Minibinder mutations against a RecA/RadA family phage recombinase

The site on the RecA/RadA family phage recombinase from Methanococcus maripaludis posed a problem of mixed chemistry. Aromatic and aliphatic side chains lay among polar side chains and exposed backbone, so a binder had to cover nonpolar surface without paying too much to strip water from the polar groups nearby. All structures and binding effects described here came from computational modelling, and none was measured.

Target sequence: MSVPPISGTLPTAQAPNTLVQLSSGNIVPATAGTTPVIQGILSPSGTKDEDGNIAAGTMANMEWFGVQIVKIKDGETIVAGDLINADPTTFEAIKDNVNGVFEVVRVRGSYADVWFK

Starting minibinder, 63 residues: MERPLTFNEAMQEANDLLAEAELGRPVSRRRLERVARAIARLGNPSVQEAFEQAVEDVEVEDD

Predicted complex (target, then binder):
């Protein structure tokens, strides 16, 4: 079974493997906080700008199903079984066992494998 | 009567359905049709196309 990514315009440049949601047909940063809205990750397969971000104003892809690779915010201590939220500035994974929404399956260096279930 | 699913609810239902299908479990036709309709109601062609493509190979059981 193969689950394709969801395509959408990316109005604002954003780093690959960071958390996103859909809004009015666009891929936009995830909502952080006590009521997060996280629907997937920004696929690294998009057009990159000079800073290595997925370029603003381009068609991008959101990976939304199954285990996906999410960049961990520097300084976070995350282990398998933790729940994640989005950092409100970088939209990288932060540990949040109180308000978090998806389970970490494993950690690989600066990245978490997160189950989008 | 079932209330319409919100966007987040529809995406969660789609994910749960596909996760069960990935385990090799047949999916009820009623559930598949309900989730497909909820996805279509979101009005996002890319979401609808992604879901429809994902379920092409899913084993369906009639209920």
């Amino acid at each position: 079974m193969s689950v394709p990514p969801i395509s959408g315009t990316l109005p604002t440049a954003q780093a690959p493997n960071t958390l996103v949601q859909l809004s009015s047909g666009n891929i936009v940063p995830a909502t952080a906080g006590t009521t997060p809205v996280i629907q997937g990750i920004l696929s690294p397969s998009g057009t990159k700008d000079e800073d290595g971000n997925i370029a603003a104003g381009t068609m991008a892809n959101m990976e939304w199903f199954g285990v996906q690779i999410v960049k961990i915010k520097d300084g976070e201590t995350i282990v398998a079984g933790d729940l994640i939220n989005a950092d409100p500035t970088t939209f990288e994974a932060i540990k949040d066992n109180v308000n978090g929404v998806f389970e970490v399956v494993r950690v690989r260096g600066s990245y978490a494998d997160v189950w989008f279930k | 009567m079932e209330r319409p699913l919100t966007f987040n609810e529809a995406m969660q239902e789609a994910n749960d359905l596909l996760a069960e299908a990935e385990l090799g479990r047949p999916v009820s036709r009623r559930r598949l049709e309900r989730v497909a309709r909820a996805i279509a109601r979101l009005g996002n062609p890319s979401v609808q196309e992604a879901f429809e493509q994902a379920v092409e190979d899913v084993e369906v059981e009639d209920d």

The binder used helices 1 and 3. Helix 1 ran from target Leu22 and Gln39, past Trp64, Phe65 and Lys117, to Met1, while helix 3 lay along the target from Val3 to Ser7. Each mutant was made from, and compared with, the working design, meaning the best design up to that point.

The p.Gln53Arg mutant was predicted to bind about as well as the starting design, which remained the working design. On helix 3, arginine rested against target Pro4 as glutamine had. Elsewhere, binder Asn15 lost its hydrogen bond to the backbone of target Phe116.

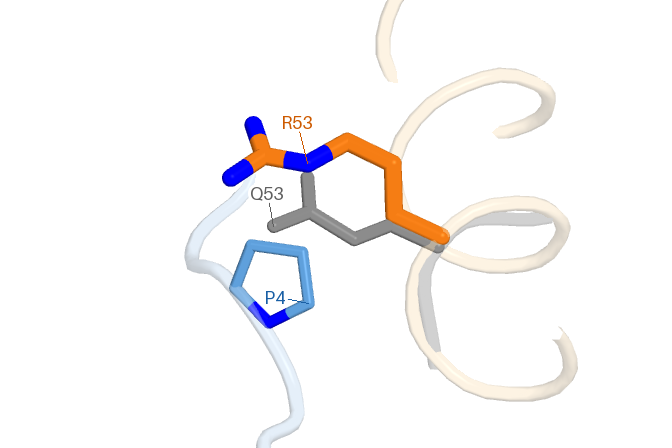
Binder p.Gln53Arg beside target Pro4, with the old side chain in gray, the new one in orange and the target in blue. Dashes in these pictures mark polar contacts in a single prediction; a bond that most other predictions lack is treated as absent in the text.

With p.Gln53Lys, modelled binding was comparable to that of the working design, and the mutation was not kept. Lysine also met target Pro4, while binder Glu22 lost touch with target Phe65. Glutamine, arginine and lysine all have methylene groups to lay against a proline ring, which may explain their equivalence.

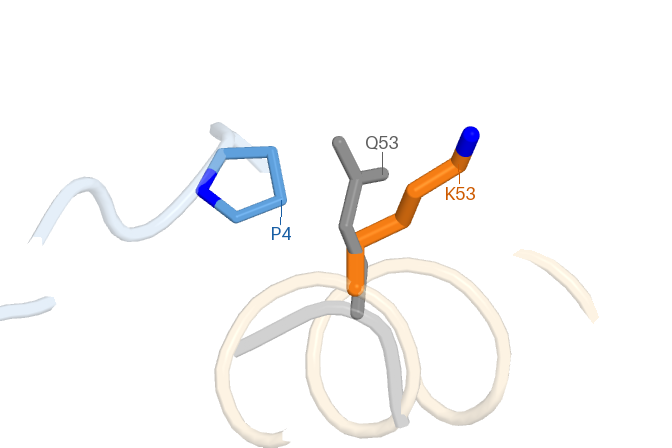
Binder p.Gln53Lys beside target Pro4.

The prediction for p.Phe7Trp + p.Ala54Asp was a large loss of binding. Binder Phe7 on helix 1 had lain against target Leu22 and Gln39, and Ala54 on helix 3 against target Val3, but the mutant could not be placed reliably. Either the larger ring or a charge beside valine could have been responsible.

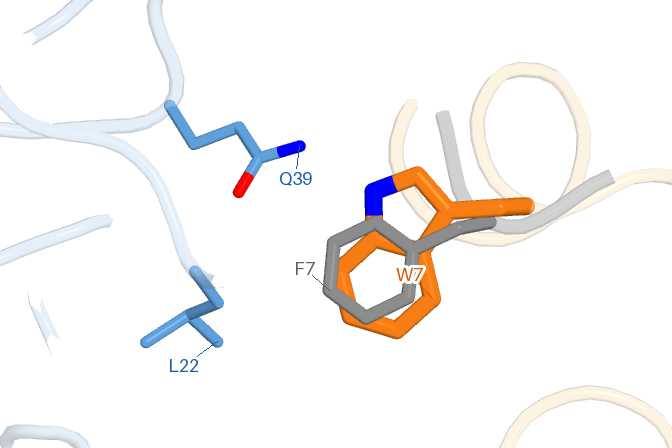
Binder p.Phe7Trp, laid onto the earlier design's pose, with target Leu22 and Gln39.

The p.Ser46Met + p.Gln53Ile mutant was expected to bind more weakly than the working design. Its position on the target was uncertain. Binder Ser46 on helix 3 had hydrogen-bonded to the backbone of target Ser7, and methionine lacks the hydroxyl for this. Branched isoleucine may also have fitted target Pro4 less well.

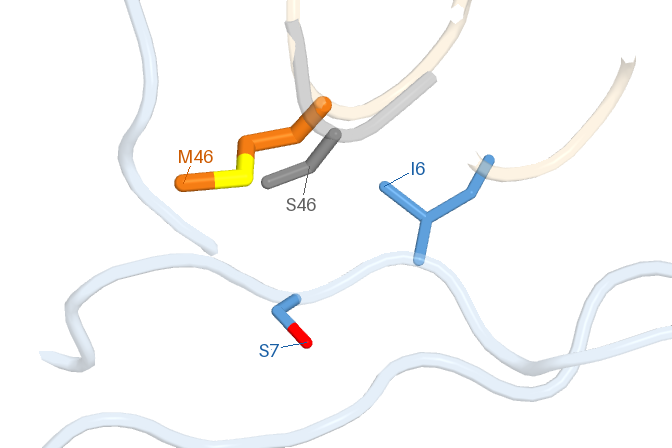
Binder p.Ser46Met with target Ile6 and Ser7.

With p.Phe7Val + p.Leu18Tyr + p.Ala19Ser + p.Glu22Lys, computed binding was greatly reduced, and no dependable arrangement emerged. All lay on helix 1, where Leu18 had nestled among target Met1, Val3, Trp64 and Phe65. Tyrosine may have crowded that cluster, or valine fallen short of target Leu22, but the effects could not be separated.

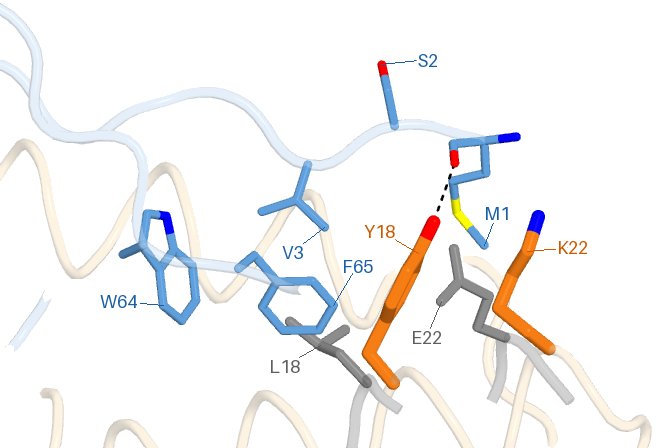
Binder p.Leu18Tyr + p.Glu22Lys with target Met1, Ser2, Val3, Trp64 and Phe65.

The prediction for p.Gln12Met + p.Asp16Leu + p.Ala50Arg + p.Val58Met was much weaker binding, with no trustworthy placement. Methionine removed the binder Gln12 amide that had bonded to the backbone of target Lys117. Binder Ala50 on helix 3 had only grazed target Pro4, Pro5, Ile6 and Trp64, yet arginine may have found no room there. Binder Asp16 and Val58 had made little or no contact.

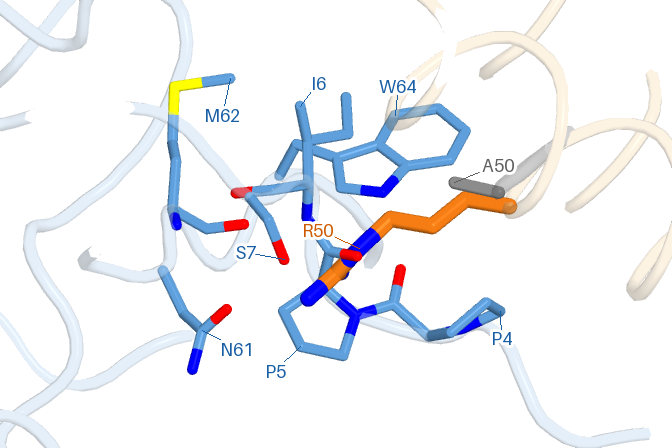
Binder p.Ala50Arg, laid onto the earlier design's pose, with target Pro4 to Ser7, Asn61, Met62 and Trp64.

The p.Phe7Trp + p.Asn44Gly mutant was predicted to bind far more weakly, and its contacts were unresolved. Binder Asn44, in a loop, had only brushed target Leu22 and Gly25. A second large loss with tryptophan suggested that its ring was too bulky beside target Leu22 and Gln39, although glycine could also have loosened the loop.

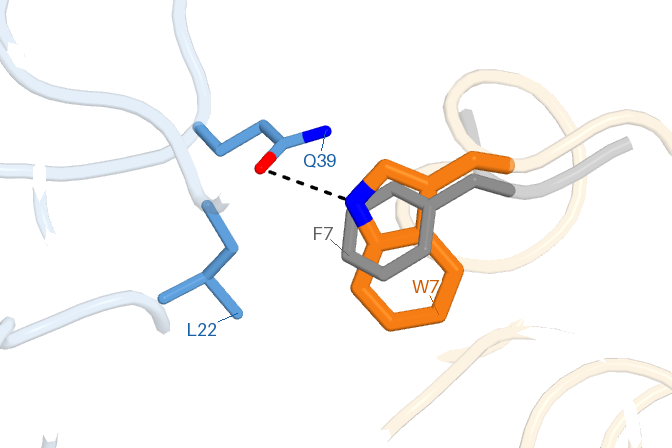
Binder p.Phe7Trp with target Leu22 and Gln39.

With p.Ser46Glu, predicted binding was about unchanged, and the working design stood. Glutamate stayed against target Ser7 but gave up the backbone hydrogen bond. That bond therefore seemed dispensable, making its loss alone a poor explanation for the earlier mutant with methionine here.

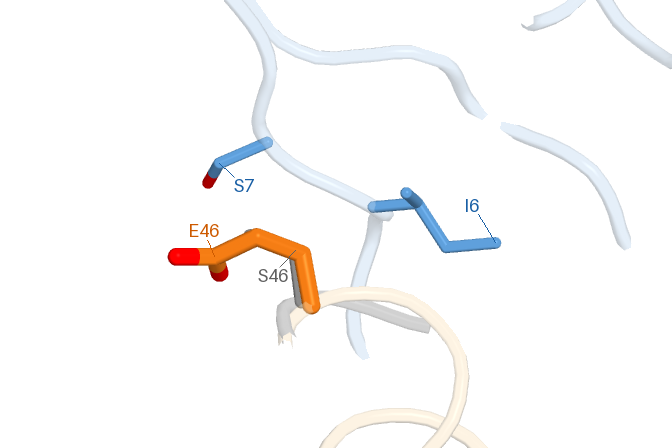
Binder p.Ser46Glu with target Ile6 and Ser7.

The prediction for p.Met11Tyr was reduced binding. Binder Met11 on helix 1 had leaned on target Trp64, whereas the mutant had no well-defined position. Tyrosine brought both a rigid ring and a hydroxyl that is costly to bury, and this result did not distinguish between them.

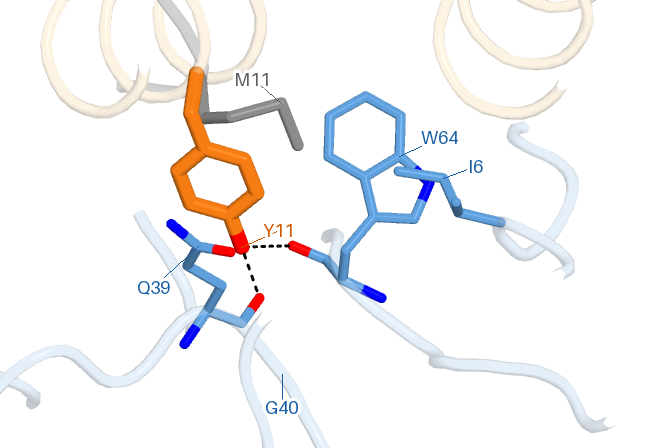
Binder p.Met11Tyr with target Ile6, Gln39, Gly40 and Trp64.

The p.Phe7Pro + p.Asn15Leu + p.Ser46Glu + p.Val47Ile mutant was expected to bind more weakly and could not be placed with confidence. Proline removed the aromatic ring beside target Leu22 and may have disturbed helix 1. Leucine could not keep binder Asn15's hydrogen bonds, and isoleucine added bulk beside target Ile6. No single mutation could be blamed.

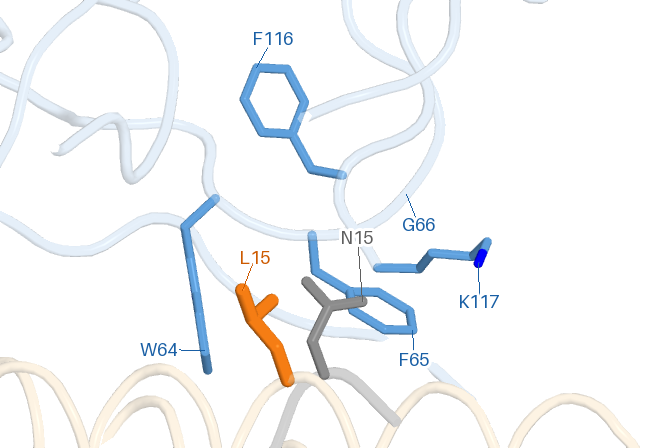
Binder p.Asn15Leu with target Trp64, Phe65, Gly66, Phe116 and Lys117.

With p.Ala50Asp, modelled binding fell sharply, and the arrangement of the complex became uncertain. Alanine's light contact with target Pro4, Pro5, Ile6 and Trp64 had understated the position's importance. It probably faced a tight, nonpolar space unsuited to a larger, charged group, which also fitted the earlier mutant with arginine here.

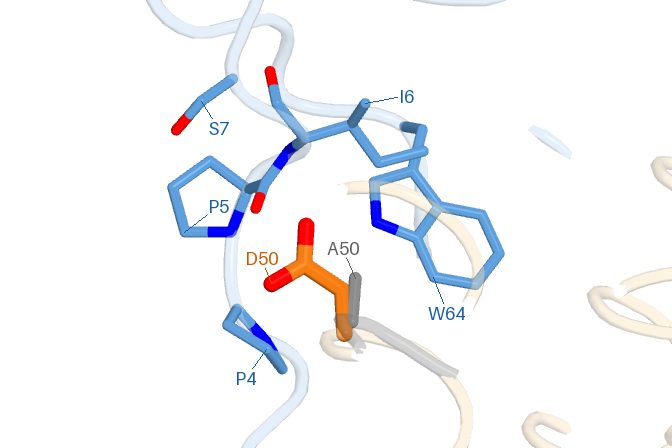
Binder p.Ala50Asp, laid onto the earlier design's pose, with target Pro4 to Ser7 and Trp64.

The prediction for p.Met11Leu + p.Asp16Gly + p.Ala21Val + p.Ser46Ala was weaker binding, with no reliable contacts to explain it. The mutations reshaped side chains facing target Trp64 and Met1 and removed the hydroxyl beside target Ser7. Glycine may also have destabilized helix 1, even at a position without steady target contact.

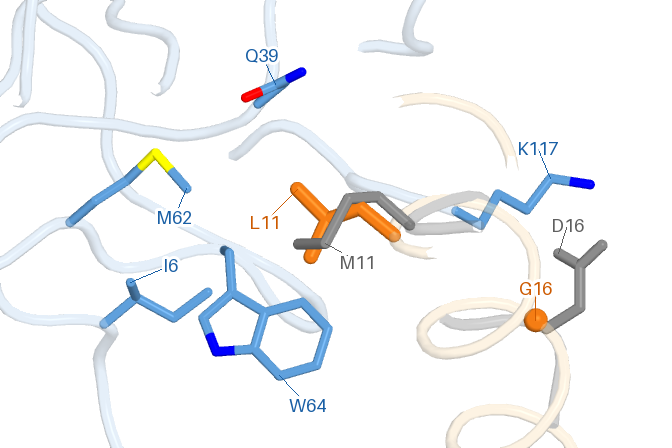
Binder p.Met11Leu + p.Asp16Gly with target Ile6, Gln39, Met62, Trp64 and Lys117.

The p.Ala21Tyr + p.Glu22Leu mutant was predicted to bind less well than the working design. Both helix 1 positions kept their partners, tyrosine meeting target Met1 and leucine meeting target Met1 and Phe65. The contacts did not account for the loss.

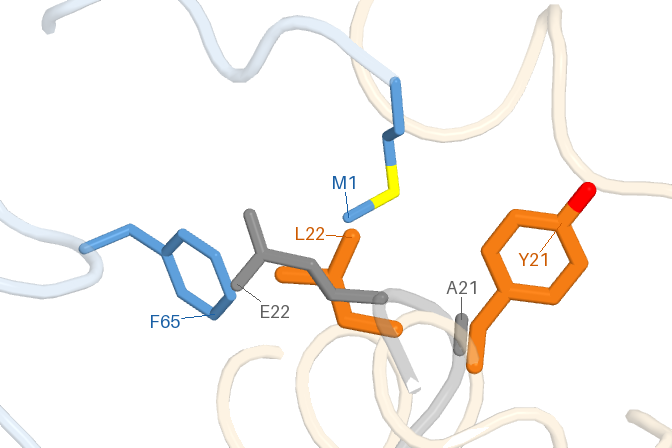
Binder p.Ala21Tyr + p.Glu22Leu with target Met1 and Phe65.

With p.Ala21Tyr alone, computed binding was also reduced. Tyrosine reached only target Met1, as alanine had, so its bulk gained no new partner. It may have contributed to the preceding loss, though the reason for the penalty remained unclear.

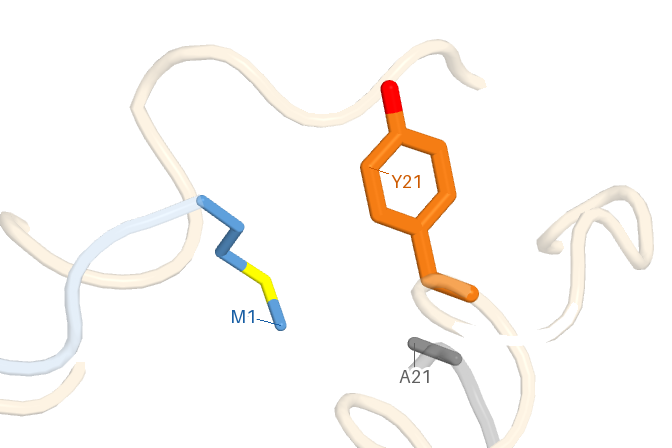
Binder p.Ala21Tyr beside target Met1.

The prediction for p.Met11Leu + p.Leu18Ala + p.Val47Leu + p.Ala54Phe was a large drop in binding, without a credible placement. Trimming binder Leu18 may have left a gap among target Met1, Val3, Trp64 and Phe65, while the larger helix 3 residues may have crowded target Ile6 and Val3. The starting sequence remained the working design.

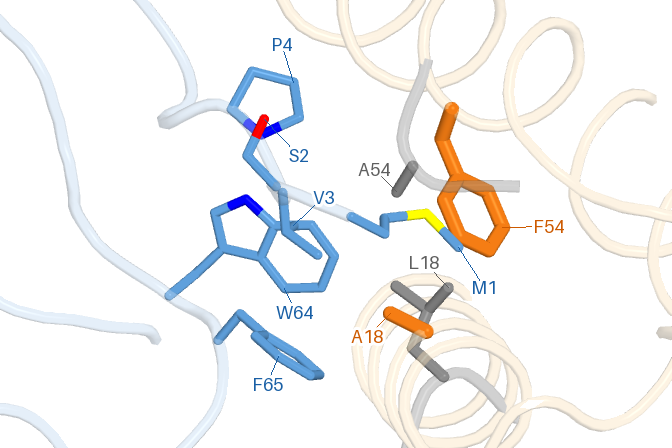
Binder p.Leu18Ala + p.Ala54Phe with target Met1 to Pro4, Trp64 and Phe65.

The p.Asn15Leu mutant was predicted to bind far more strongly and became the working design. On helix 1, asparagine had hydrogen-bonded to the backbone of target Trp64 and Phe116 and touched Phe65 and Lys117. Leucine gave up those bonds and settled against target Trp64, Phe65, Phe102 and Lys117. Covering aromatic surface was probably worth more than hydrogen bonds that largely replaced bonds to water. The same mutation had appeared in the weaker mutant containing p.Phe7Pro, where its companions apparently masked the benefit.

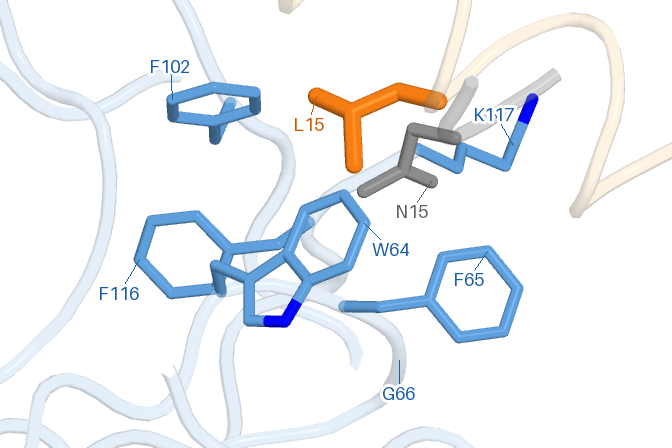
Binder p.Asn15Leu with target Trp64, Phe65, Gly66, Phe102, Phe116 and Lys117.

With p.Met11Phe + p.Ala19Leu, modelled binding improved, and both mutations were carried forward. Where methionine had met only target Trp64, phenylalanine also reached Ile6, Gln39 and Met62. Binder Leu19 rested on target Lys117, which alanine had merely skimmed. Meanwhile, binder Phe7 lost contact with target Gln39, and binder Leu15 with target Phe102. Broader packing probably explained the gain, though neither mutation was tested alone. The contrast with p.Met11Tyr suggested that the hydroxyl had been the difficulty, but that mutant had a different background.

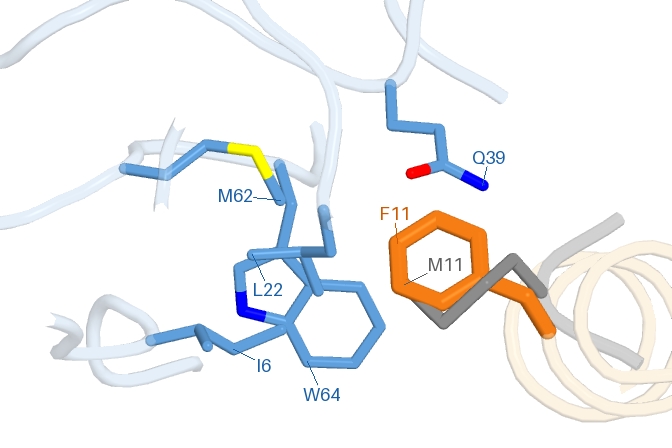
Binder p.Met11Phe with target Ile6, Leu22, Gln39, Met62 and Trp64.

The prediction for p.Leu15Ile + p.Glu22Asp + p.Gln53Arg + p.Ala54Ser was enhanced binding, and all were kept. Each position retained its target partners: Trp64, Phe65 and Lys117 for isoleucine, Met1 and Phe65 for aspartate, Pro4 for arginine, and Val3 for serine. The contacts thus left the gain unexplained, and p.Gln53Arg alone had made little difference in the starting design.

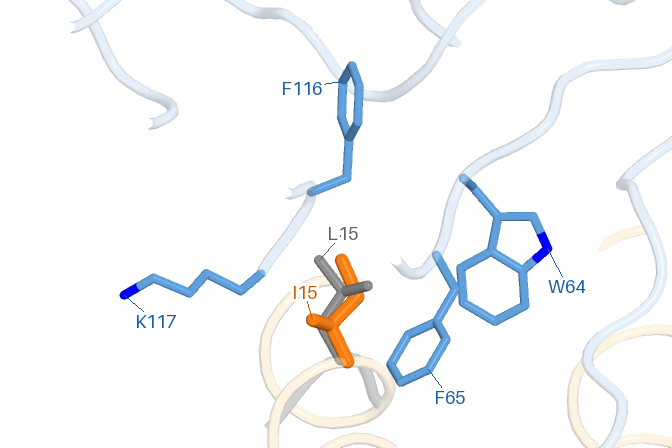
Binder p.Leu15Ile with target Trp64, Phe65, Phe116 and Lys117.

This last mutant was the best design overall, with a confidently modelled interface and far stronger predicted binding than the start. Relative to the starting sequence, it carried p.Met11Phe + p.Asn15Ile + p.Ala19Leu + p.Glu22Asp + p.Gln53Arg + p.Ala54Ser.

Final sequence: MERPLTFNEAFQEAIDLLLEADLGRPVSRRRLERVARAIARLGNPSVQEAFERSVEDVEVEDD

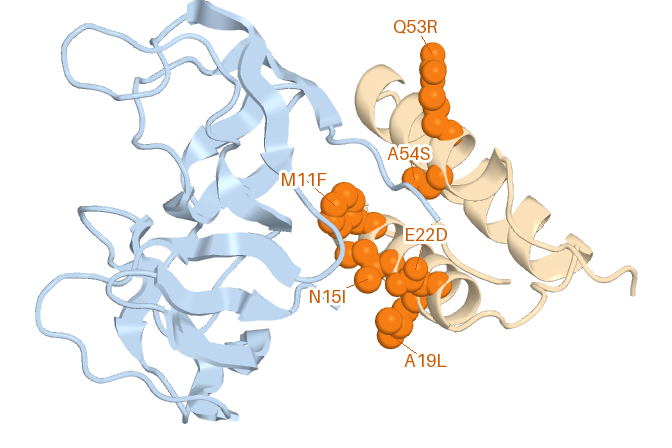
The final complex, with the target in pale blue, the binder in pale orange and side chains that differ from the start as orange spheres.

Above all, the predictions favored a nonpolar face on helix 1 covering target Trp64 and Phe65. The clearest preference was for a branched aliphatic residue, leucine or isoleucine, at binder position 15. Around it, the best design set Phe11 among target Ile6, Gln39, Met62 and Trp64, Leu18 against target Met1, Trp64 and Phe65, and Leu19 against target Phe65 and Trp115. At the ends of this face, binder Phe7 covered target Leu22, binder Asn8 hydrogen-bonded to target Gln39, and binder Asp22 lay against target Met1 and Phe65.

On helix 3, the predictions favored keeping a small alanine at position 50, against target Trp64, with binder Val47 on target Ile6 and alanine or serine at position 54 beside target Val3. Binder position 46 accepted serine or glutamate, and position 53 accepted glutamine, arginine or lysine. The clearest binder substitutions to avoid were aspartate at 50 and tyrosine at 11 or 21, each unfavorable alone. Replacing Phe7 or Leu18, or putting bulk or charge at 54, also accompanied weaker predicted binding, although those changes were only tested in combinations.